User: Here is an antibody Fv against an HTH iclR-type domain-containing protein from Amycolatopsis.
Target: MASDRPASPSVDRTLTVLETLVEAGEGLTLTALARATEIPLATCASIVYTLESRGYARRRVVGRSHFWRATTRLYEIAAPLAGETLPARSR
Starting design: VH: QVQLVQSGAEVKKPGASVKVSCKASGYKFITYVTEWVRQAPRQGLEWMGEINVRNGTARLNQKFKDRVTMTRDTSTSTVYMELSSLRSEDTAVYYCARLVGPNGESYWGQGTLVTVSS VL: DIVMTQTPLSLSVTPGQPASISCRSSQSVVDVAGNTPLYWYLHKPGQPPQLLIYEGSNRASGVPDRFSGSGSGTDFTLKISRVEAEDVGVYYCMQLTQDPITFGGGTKVEIK

Predicted starting complex, target first:
Amino acid sequence: MASDRPASPSVDRTLTVLETLVEAGEGLTLTALARATEIPLATCASIVYTLESRGYARRRVVGRSHFWRATTRLYEIAAPLAGETLPARSR
Amino acid sequence: QVQLVQSGAEVKKPGASVKVSCKASGYKFITYVTEWVRQAPRQGLEWMGEINVRNGTARLNQKFKDRVTMTRDTSTSTVYMELSSLRSEDTAVYYCARLVGPNGESYWGQGTLVTVSS
Amino acid sequence: DIVMTQTPLSLSVTPGQPASISCRSSQSVVDVAGNTPLYWYLHKPGQPPQLLIYEGSNRASGVPDRFSGSGSGTDFTLKISRVEAEDVGVYYCMQLTQDPITFGGGTKVEIK
Repeated sequence: MASDRPASPSVDRTLTVLETLVEAGEGLTLTALARATEIPLATCASIVYTLESRGYARRRVVGRSHFWRATTRLYEIAAPLAGETLPARSR
Repeated sequence: QVQLVQSGAEVKKPGASVKVSCKASGYKFITYVTEWVRQAPRQGLEWMGEINVRNGTARLNQKFKDRVTMTRDTSTSTVYMELSSLRSEDTAVYYCARLVGPNGESYWGQGTLVTVSS
Repeated sequence: DIVMTQTPLSLSVTPGQPASISCRSSQSVVDVAGNTPLYWYLHKPGQPPQLLIYEGSNRASGVPDRFSGSGSGTDFTLKISRVEAEDVGVYYCMQLTQDPITFGGGTKVEIK
């Protein structure tokens, strides 16, 4: 097997989590996220809390379950790449 | 709508192999793992393993590790489970499933009956 | 492996009466983040399994409120407040806390 190891595994895992949340769209529990990404649950938890603190993820509470989703933060930081001015956003 | 559509029933002799396909639609195929679960007659549900669709690697129940291969084809949104060295006790309905997804949703294929008889 | 033990093995219930199914795990199914990935499925003949309860107590979309899940740690209960004819089938609990994913042995519910 050729090595596919990233130079920084923690950065790679963080990007994988973020991309997965964007792709899912609606929201994932940590259990669903950990299985979808093959990242250990505790690591997924650390990553989503970090993303939340930086505004890239947020959670919705249903009963005792937390559903994580990406925010529009990625759209905001990408706008200069397209030469765009972002519209005003709610929330 | 989310759908998992499996290949048709198969009859096999002991020692042969079977390959079951599962075509996904209605969701982002590469975002989620796909699980394989089987149920033998008058038995409970038994997890066989899962395939990471994005990278093609599998996590297998040790009971089946030497006999199961899981693959996928992202261009057709299809996963495959191949069970080799079949025995009569492998007679079962085989399901593909997305057991865990957004908002607590779960989706299963219709099942594929594999009959192993001499 | 986490062994999931269901009781009873079968129930014969008069329509409109309650039913209760127990699932006991050989070790805690609470994960390191404090989640409880414990699930309840109904498997009707000729159909694939249908999710009823996720994460211990949340009803899946489209599941009537007569179904409820409760419990913690190693002891979980599925309750049906009033059993209807459409509720016939085999009920399974499932844990996703660790590999292999394991199911309980099933509880068959019938109408008498």
How does it sit?

Advisor: All structures and outcomes here are computed predictions, with no binding measurements behind them. Numbering is sequential along each chain; binder residues carry VH or VL, and the rest are the target's.

The target's helical R35 forms salt bridges with VH E35, VH E50 and VL D99. VH R54 pairs with E23, and VH N52 hydrogen-bonds to E38. CDR-H3 lies along E26 to L28, CDR-L1 covers T31 and L41, and VL N58 reaches S65 on a strand.

User: Does the VH Y32->V + VH T57->K + VL V32->Y design lose affinity?

Advisor: Yes, predicted affinity falls sharply. In the parent, meaning the best design so far, VL V32 rests against L41 and A42, while both VH residues only graze the target. The new design has no reliable placement, so contacts cannot explain the loss.

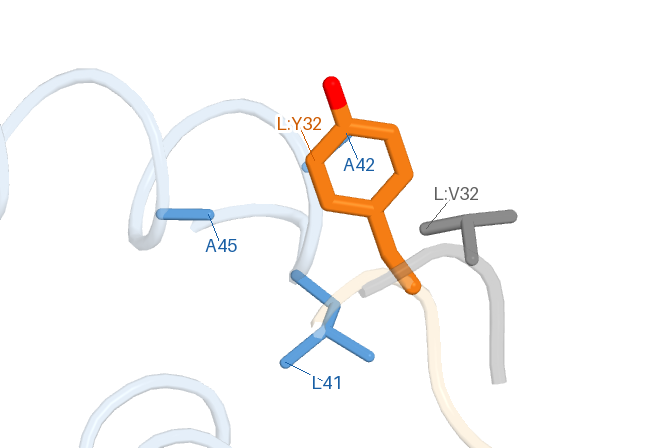
VL V32->Y beside L41, A42 and A45, with the old side chain gray, the new one orange and target residues blue. The close-ups each come from a single predicted structure, whose polar contacts are dashed; the text follows the consensus of the predictions, so the two can differ.

User: Can you tell me if VH P102->A + VL P37->Q + VL D99->Y makes a weaker binder?

Advisor: Not weaker; it is predicted to be stronger, and becomes the parent. VL Q37 keeps proline's contact with T31 and adds a hydrogen bond through its amide. VH A102 lies against E26, where proline met L28, and VL Y99 gives up the salt bridge to R35. Like-charge approaches to R35 and E26 also disappear. Better polar matching may help, but no substitution can be credited alone.

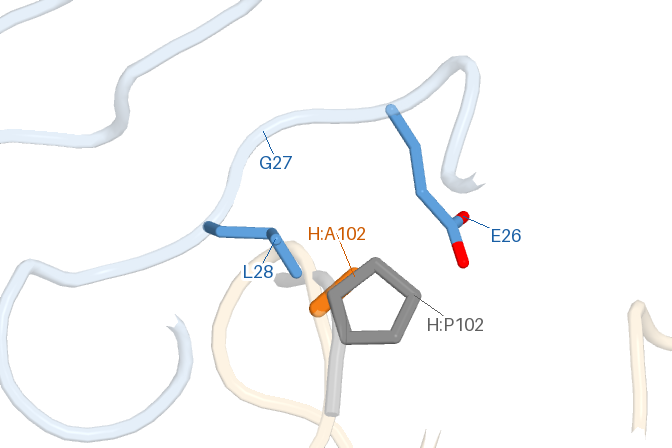
VH P102->A beside target E26, G27 and L28.

User: Would ordering VH K28->R + VH R98->Y + VL N58->L give me a better binder?

Advisor: No, a far worse one is predicted. The parent's VH K28 touches E23, VH R98 skims E26, and VL N58 contacts V62 and hydrogen-bonds to S65. Leucine's side chain cannot make that bond, but without a dependable pose the cause stays open.

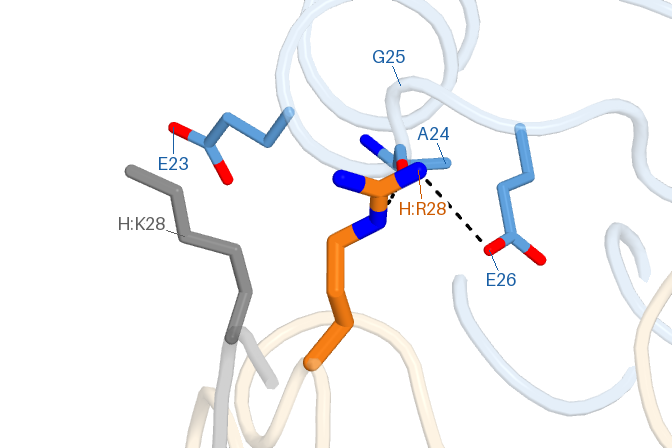
VH K28->R near target E23 to E26.

User: Compared with the parent, has VH N52->Q + VL N58->D + VL Y99->F improved binding?

Advisor: No, predicted binding has declined steeply. The substitutions lengthen the amide that bonds to E38, put a charge on the partner of S65, and remove a hydroxyl near R35. Any could matter, and no trustworthy pose emerges to separate them.

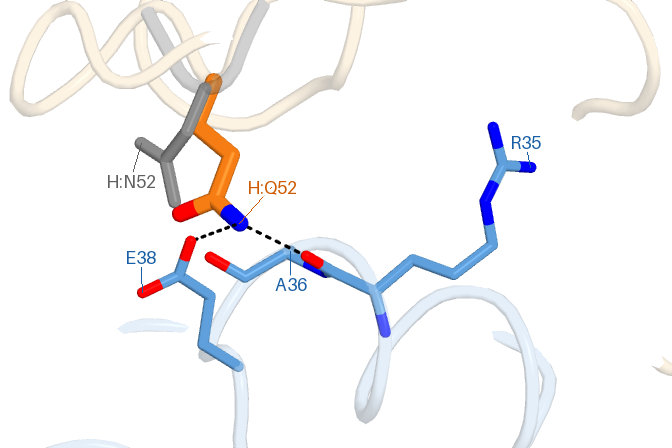
VH N52->Q near target R35, A36 and E38.

User: Does VH N55->Y weaken or strengthen binding?

Advisor: It strengthens predicted binding and is carried forward. This CDR-H2 position trades a hydrogen bond to E38 for an aromatic ring lying against T37 and E38. Nearby, VH N52 gains hydrogen bonds to the backbone of R35 and A36. The broader side chain probably seats the loop better on the end of the helix.

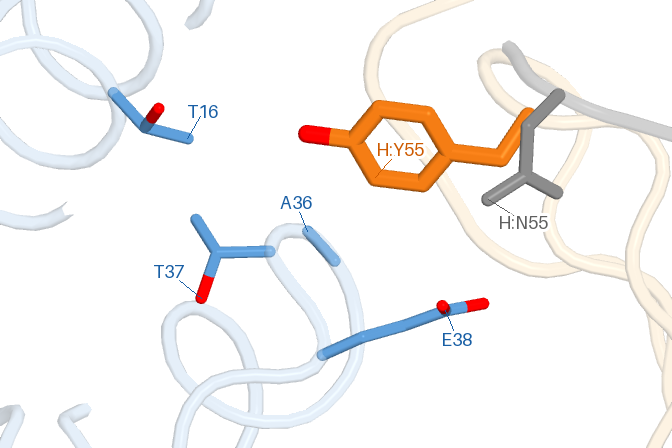
VH N55->Y beside target A36, T37 and E38.

User: Does VH L99->D + VH V100->Q lose affinity?

Advisor: No, it gains modelled affinity and becomes the parent. In CDR-H3, VH L99 has no lasting target contact, whereas aspartate forms a salt bridge with R35. VH Q100, like the valine, makes only glancing contact. VH A102 now bonds to T29 through its backbone and nestles against T31 and A32. The added charge pair is a plausible cause, though it is not tested alone.

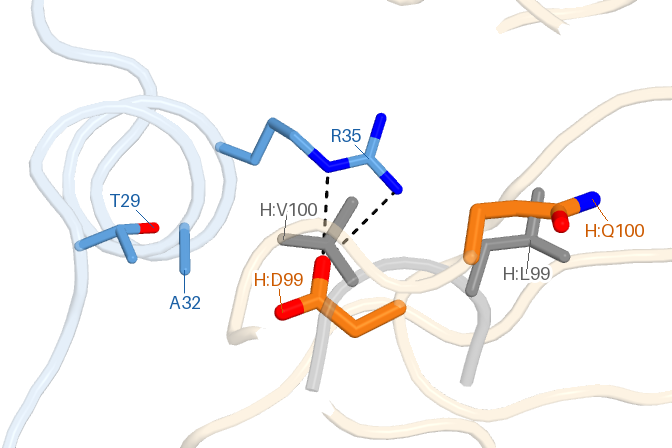
VH L99->D + VH V100->Q near target T29, A32 and R35.

User: I wonder whether VH Y55->N + VL N35->S + VL Y54->K makes a weaker binder.

Advisor: Yes, a much weaker one in the prediction, so the parent stays. VH N55 returns to hydrogen-bonding E38, undoing the favorable ring contact. In the framework, VL K54 hardly reaches F67, which tyrosine lies against, and VL S35 loses a faint contact with L30. The salt bridge from VH D99 to R35 also goes, so several losses may add up.

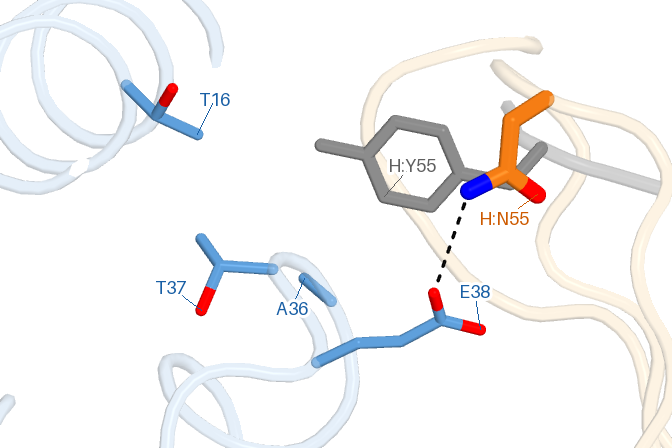
VH Y55->N beside target A36, T37 and E38.

User: Would VH T31->S + VL N58->F + VL I101->D be a better binder to order?

Advisor: No, it is expected to be far worse. VH S31 loses threonine's hydrogen bond to E23, and VL F58 spreads over V62, G63 and S65 without asparagine's bond to S65. VL D101 gains a salt bridge to R35, but VH D99 loses its own, suggesting that the acids compete for this arginine.

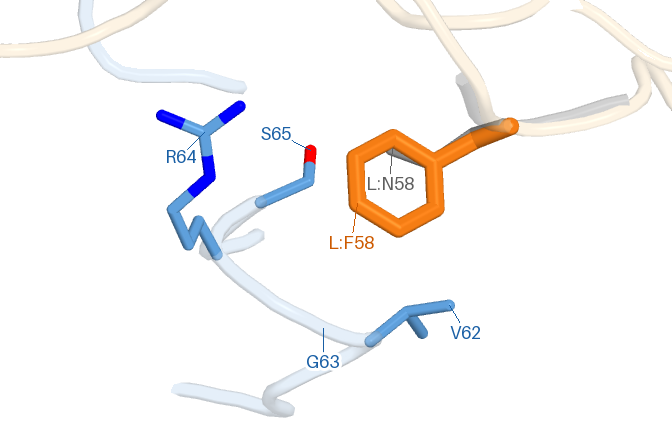
VL N58->F beside target V62 to S65.

User: Against the parent, does VH Y32->F + VH R54->P + VL V32->S improve binding?

Advisor: No, computed binding declines greatly. VH F32 preserves the contact with L28, but VH P54 cannot replace arginine's salt bridge to E23, and VH T31 stops bonding to E23 too. Small, polar VL S32 only brushes L41. Lost charge pairing and lost hydrophobic cover may both contribute.

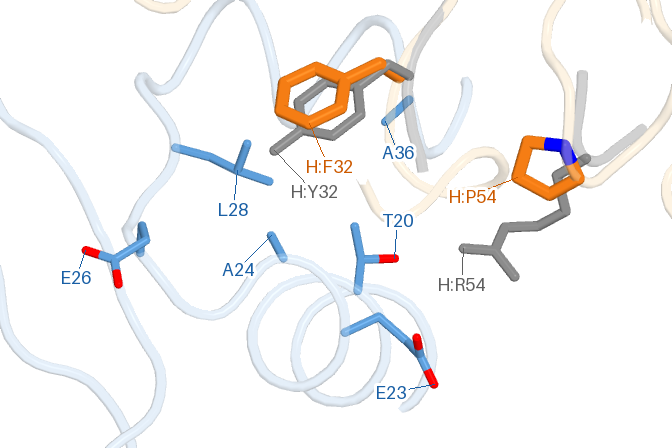
VH Y32->F + VH R54->P near target E23, L28 and A36.

User: Does VH Y32->E + VH A102->W + VH N103->S weaken or strengthen binding?

Advisor: It weakens predicted binding. VH E32 leaves the hydrophobic L28. VH W102 reaches that leucine but gives up alanine's contacts with T29, T31 and A32, while VH S103 loses asparagine's bonds to the backbone of G27 and T29. CDR-H3 seems to fit this target loop less closely.

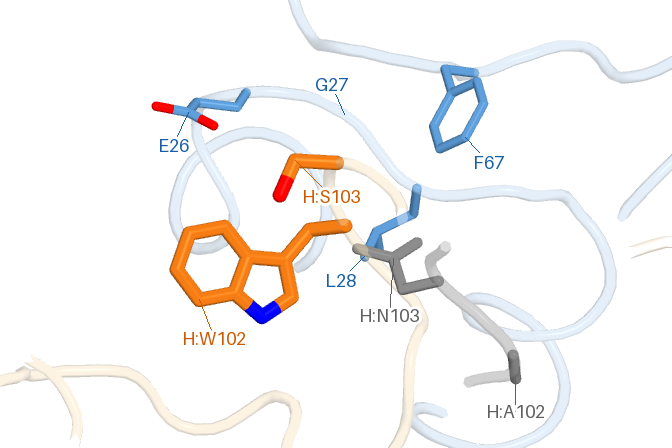
VH A102->W + VH N103->S near target E26, G27, L28 and F67, with the old binder overlaid on the new pose.

User: Does VL N35->F lose affinity?

Advisor: No, predicted affinity is about the same, and the parent is unchanged. In CDR-L1, asparagine only grazes L30, while phenylalanine rests on H66, and VL N58 gains a bond to the backbone of V62. These added contacts bring no clear benefit.

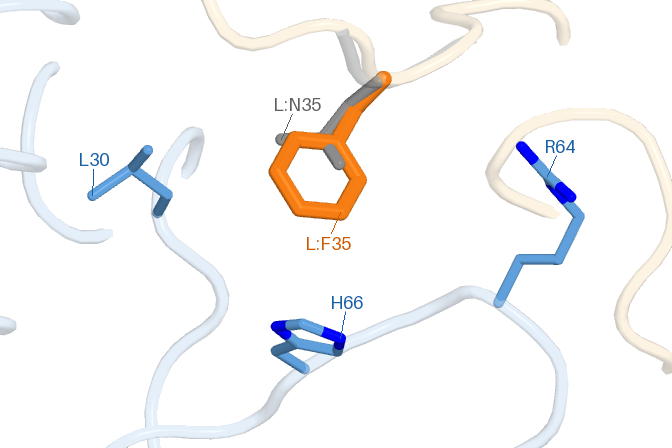
VL N35->F near target L30, R64 and H66.

User: Might VH T31->V + VH N103->D + VL N35->F make a weaker binder?

Advisor: It is modelled as stronger, in fact, and becomes the parent. VH V31 gives up the hydrogen bond to E23 but extends its packing from E23 and A24 to L28, which suits a nonpolar side chain. VH D103 loses asparagine's bonds to the target loop, while VH A102 pairs backbone to backbone with T29. VL F35 again meets H66. Since that substitution is neutral alone, the gain probably involves one or both VH changes.

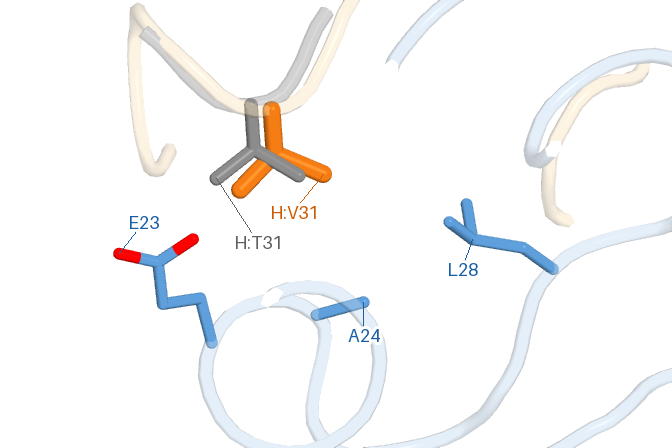
VH T31->V beside target E23, A24 and L28.

User: Would ordering VL E55->T + VL Y99->E give me a better binder than I have now?

Advisor: No, a much worse one is predicted. VL T55 in CDR-L2 still bonds to S65 but no longer reaches T29. In the parent, VL Y99 hydrogen-bonds to R35; glutamate finds no stable contact despite its complementary charge. CDR-L1 also loses contacts with L41 and H66, suggesting a wider loosening.

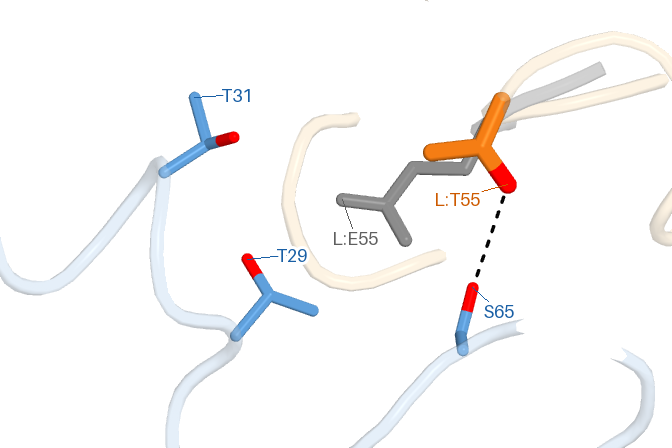
VL E55->T near target T29, T31 and S65.

User: Has VH Y55->F + VH A102->P + VL L96->I improved on the parent's binding?

Advisor: No, modelled binding has dropped a long way. VH F55 still covers T37 and E38. VH P102, which has no backbone NH, loses the pairing with T29, and VL I96 scarcely touches R35, which leucine lies against. Those losses are plausible causes, though the missing hydroxyl cannot be excluded.

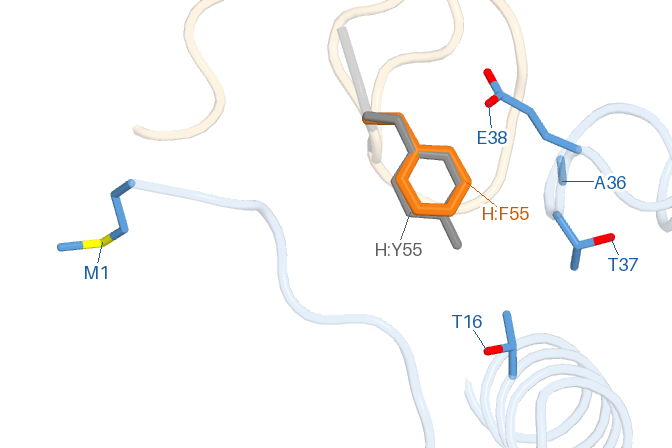
VH Y55->F beside target A36, T37 and E38.

User: Does VH N52->K + VH A102->H + VL L96->W weaken or strengthen binding?

Advisor: It weakens predicted binding greatly. VH K52 keeps the bond to the R35 backbone but loses those to A36 and E38. VH H102 touches E26 instead of pairing with T29. VL W96 adds contacts with T31 and R35, yet the VH D99 salt bridge disappears. The larger side chains may disturb a closely fitted polar network.

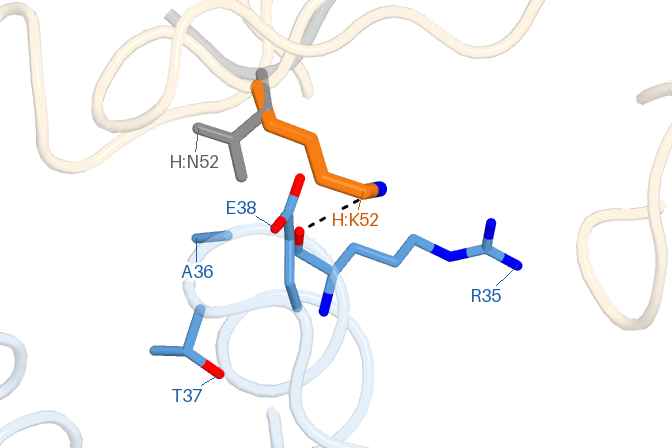
VH N52->K beside target R35 to E38.

User: Which design is best overall?

Advisor: The best carries VH T31->V + VH N55->Y + VH L99->D + VH V100->Q + VH P102->A + VH N103->D + VL N35->F + VL P37->Q + VL D99->Y. It is predicted to bind far better than the start, with a confidently modelled interface.
Final design: VH: QVQLVQSGAEVKKPGASVKVSCKASGYKFIVYVTEWVRQAPRQGLEWMGEINVRYGTARLNQKFKDRVTMTRDTSTSTVYMELSSLRSEDTAVYYCARDQGADGESYWGQGTLVTVSS VL: DIVMTQTPLSLSVTPGQPASISCRSSQSVVDVAGFTQLYWYLHKPGQPPQLLIYEGSNRASGVPDRFSGSGSGTDFTLKISRVEAEDVGVYYCMQLTQYPITFGGGTKVEIK

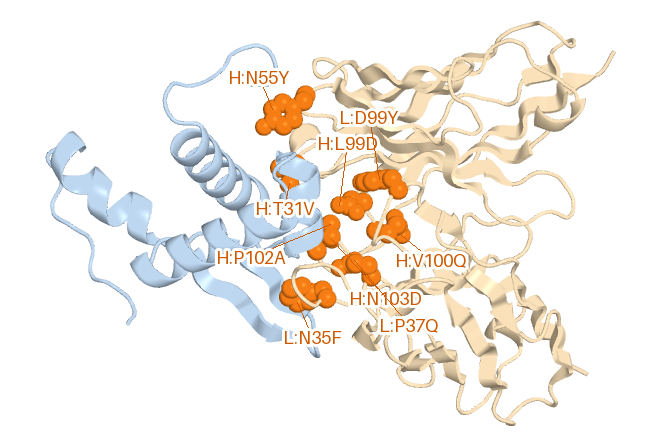
The final complex, with the target pale blue, the binder pale orange and side chains that differ from the start as orange spheres.

User: What does this target want from a binder?

Advisor: The predictions favor an acidic pocket for R35, built from VH E35, VH E50 and VH D99 and lined by VL L96 and VL Y99. At the end of that helix, they favor the short amide of VH N52 and the ring of VH Y55, the only gain traced to a single substitution.

The other preferences are inferred from combined changes: positive VH R54 opposite E23, nonpolar VH V31 and aromatic VH Y32 over L28, and small VH A102 with its backbone free to pair with T29. VL V32 and VL Y54 cover the hydrophobic L41 and F67, while polar VL Q37 bonds to T31, and VL E55 and VL N58 to S65.

Designs fare worse in the predictions when they put proline or a bulky residue at VH 102, lengthen VH N52, replace VL N58, or crowd further acids around R35 once VH D99 is in place.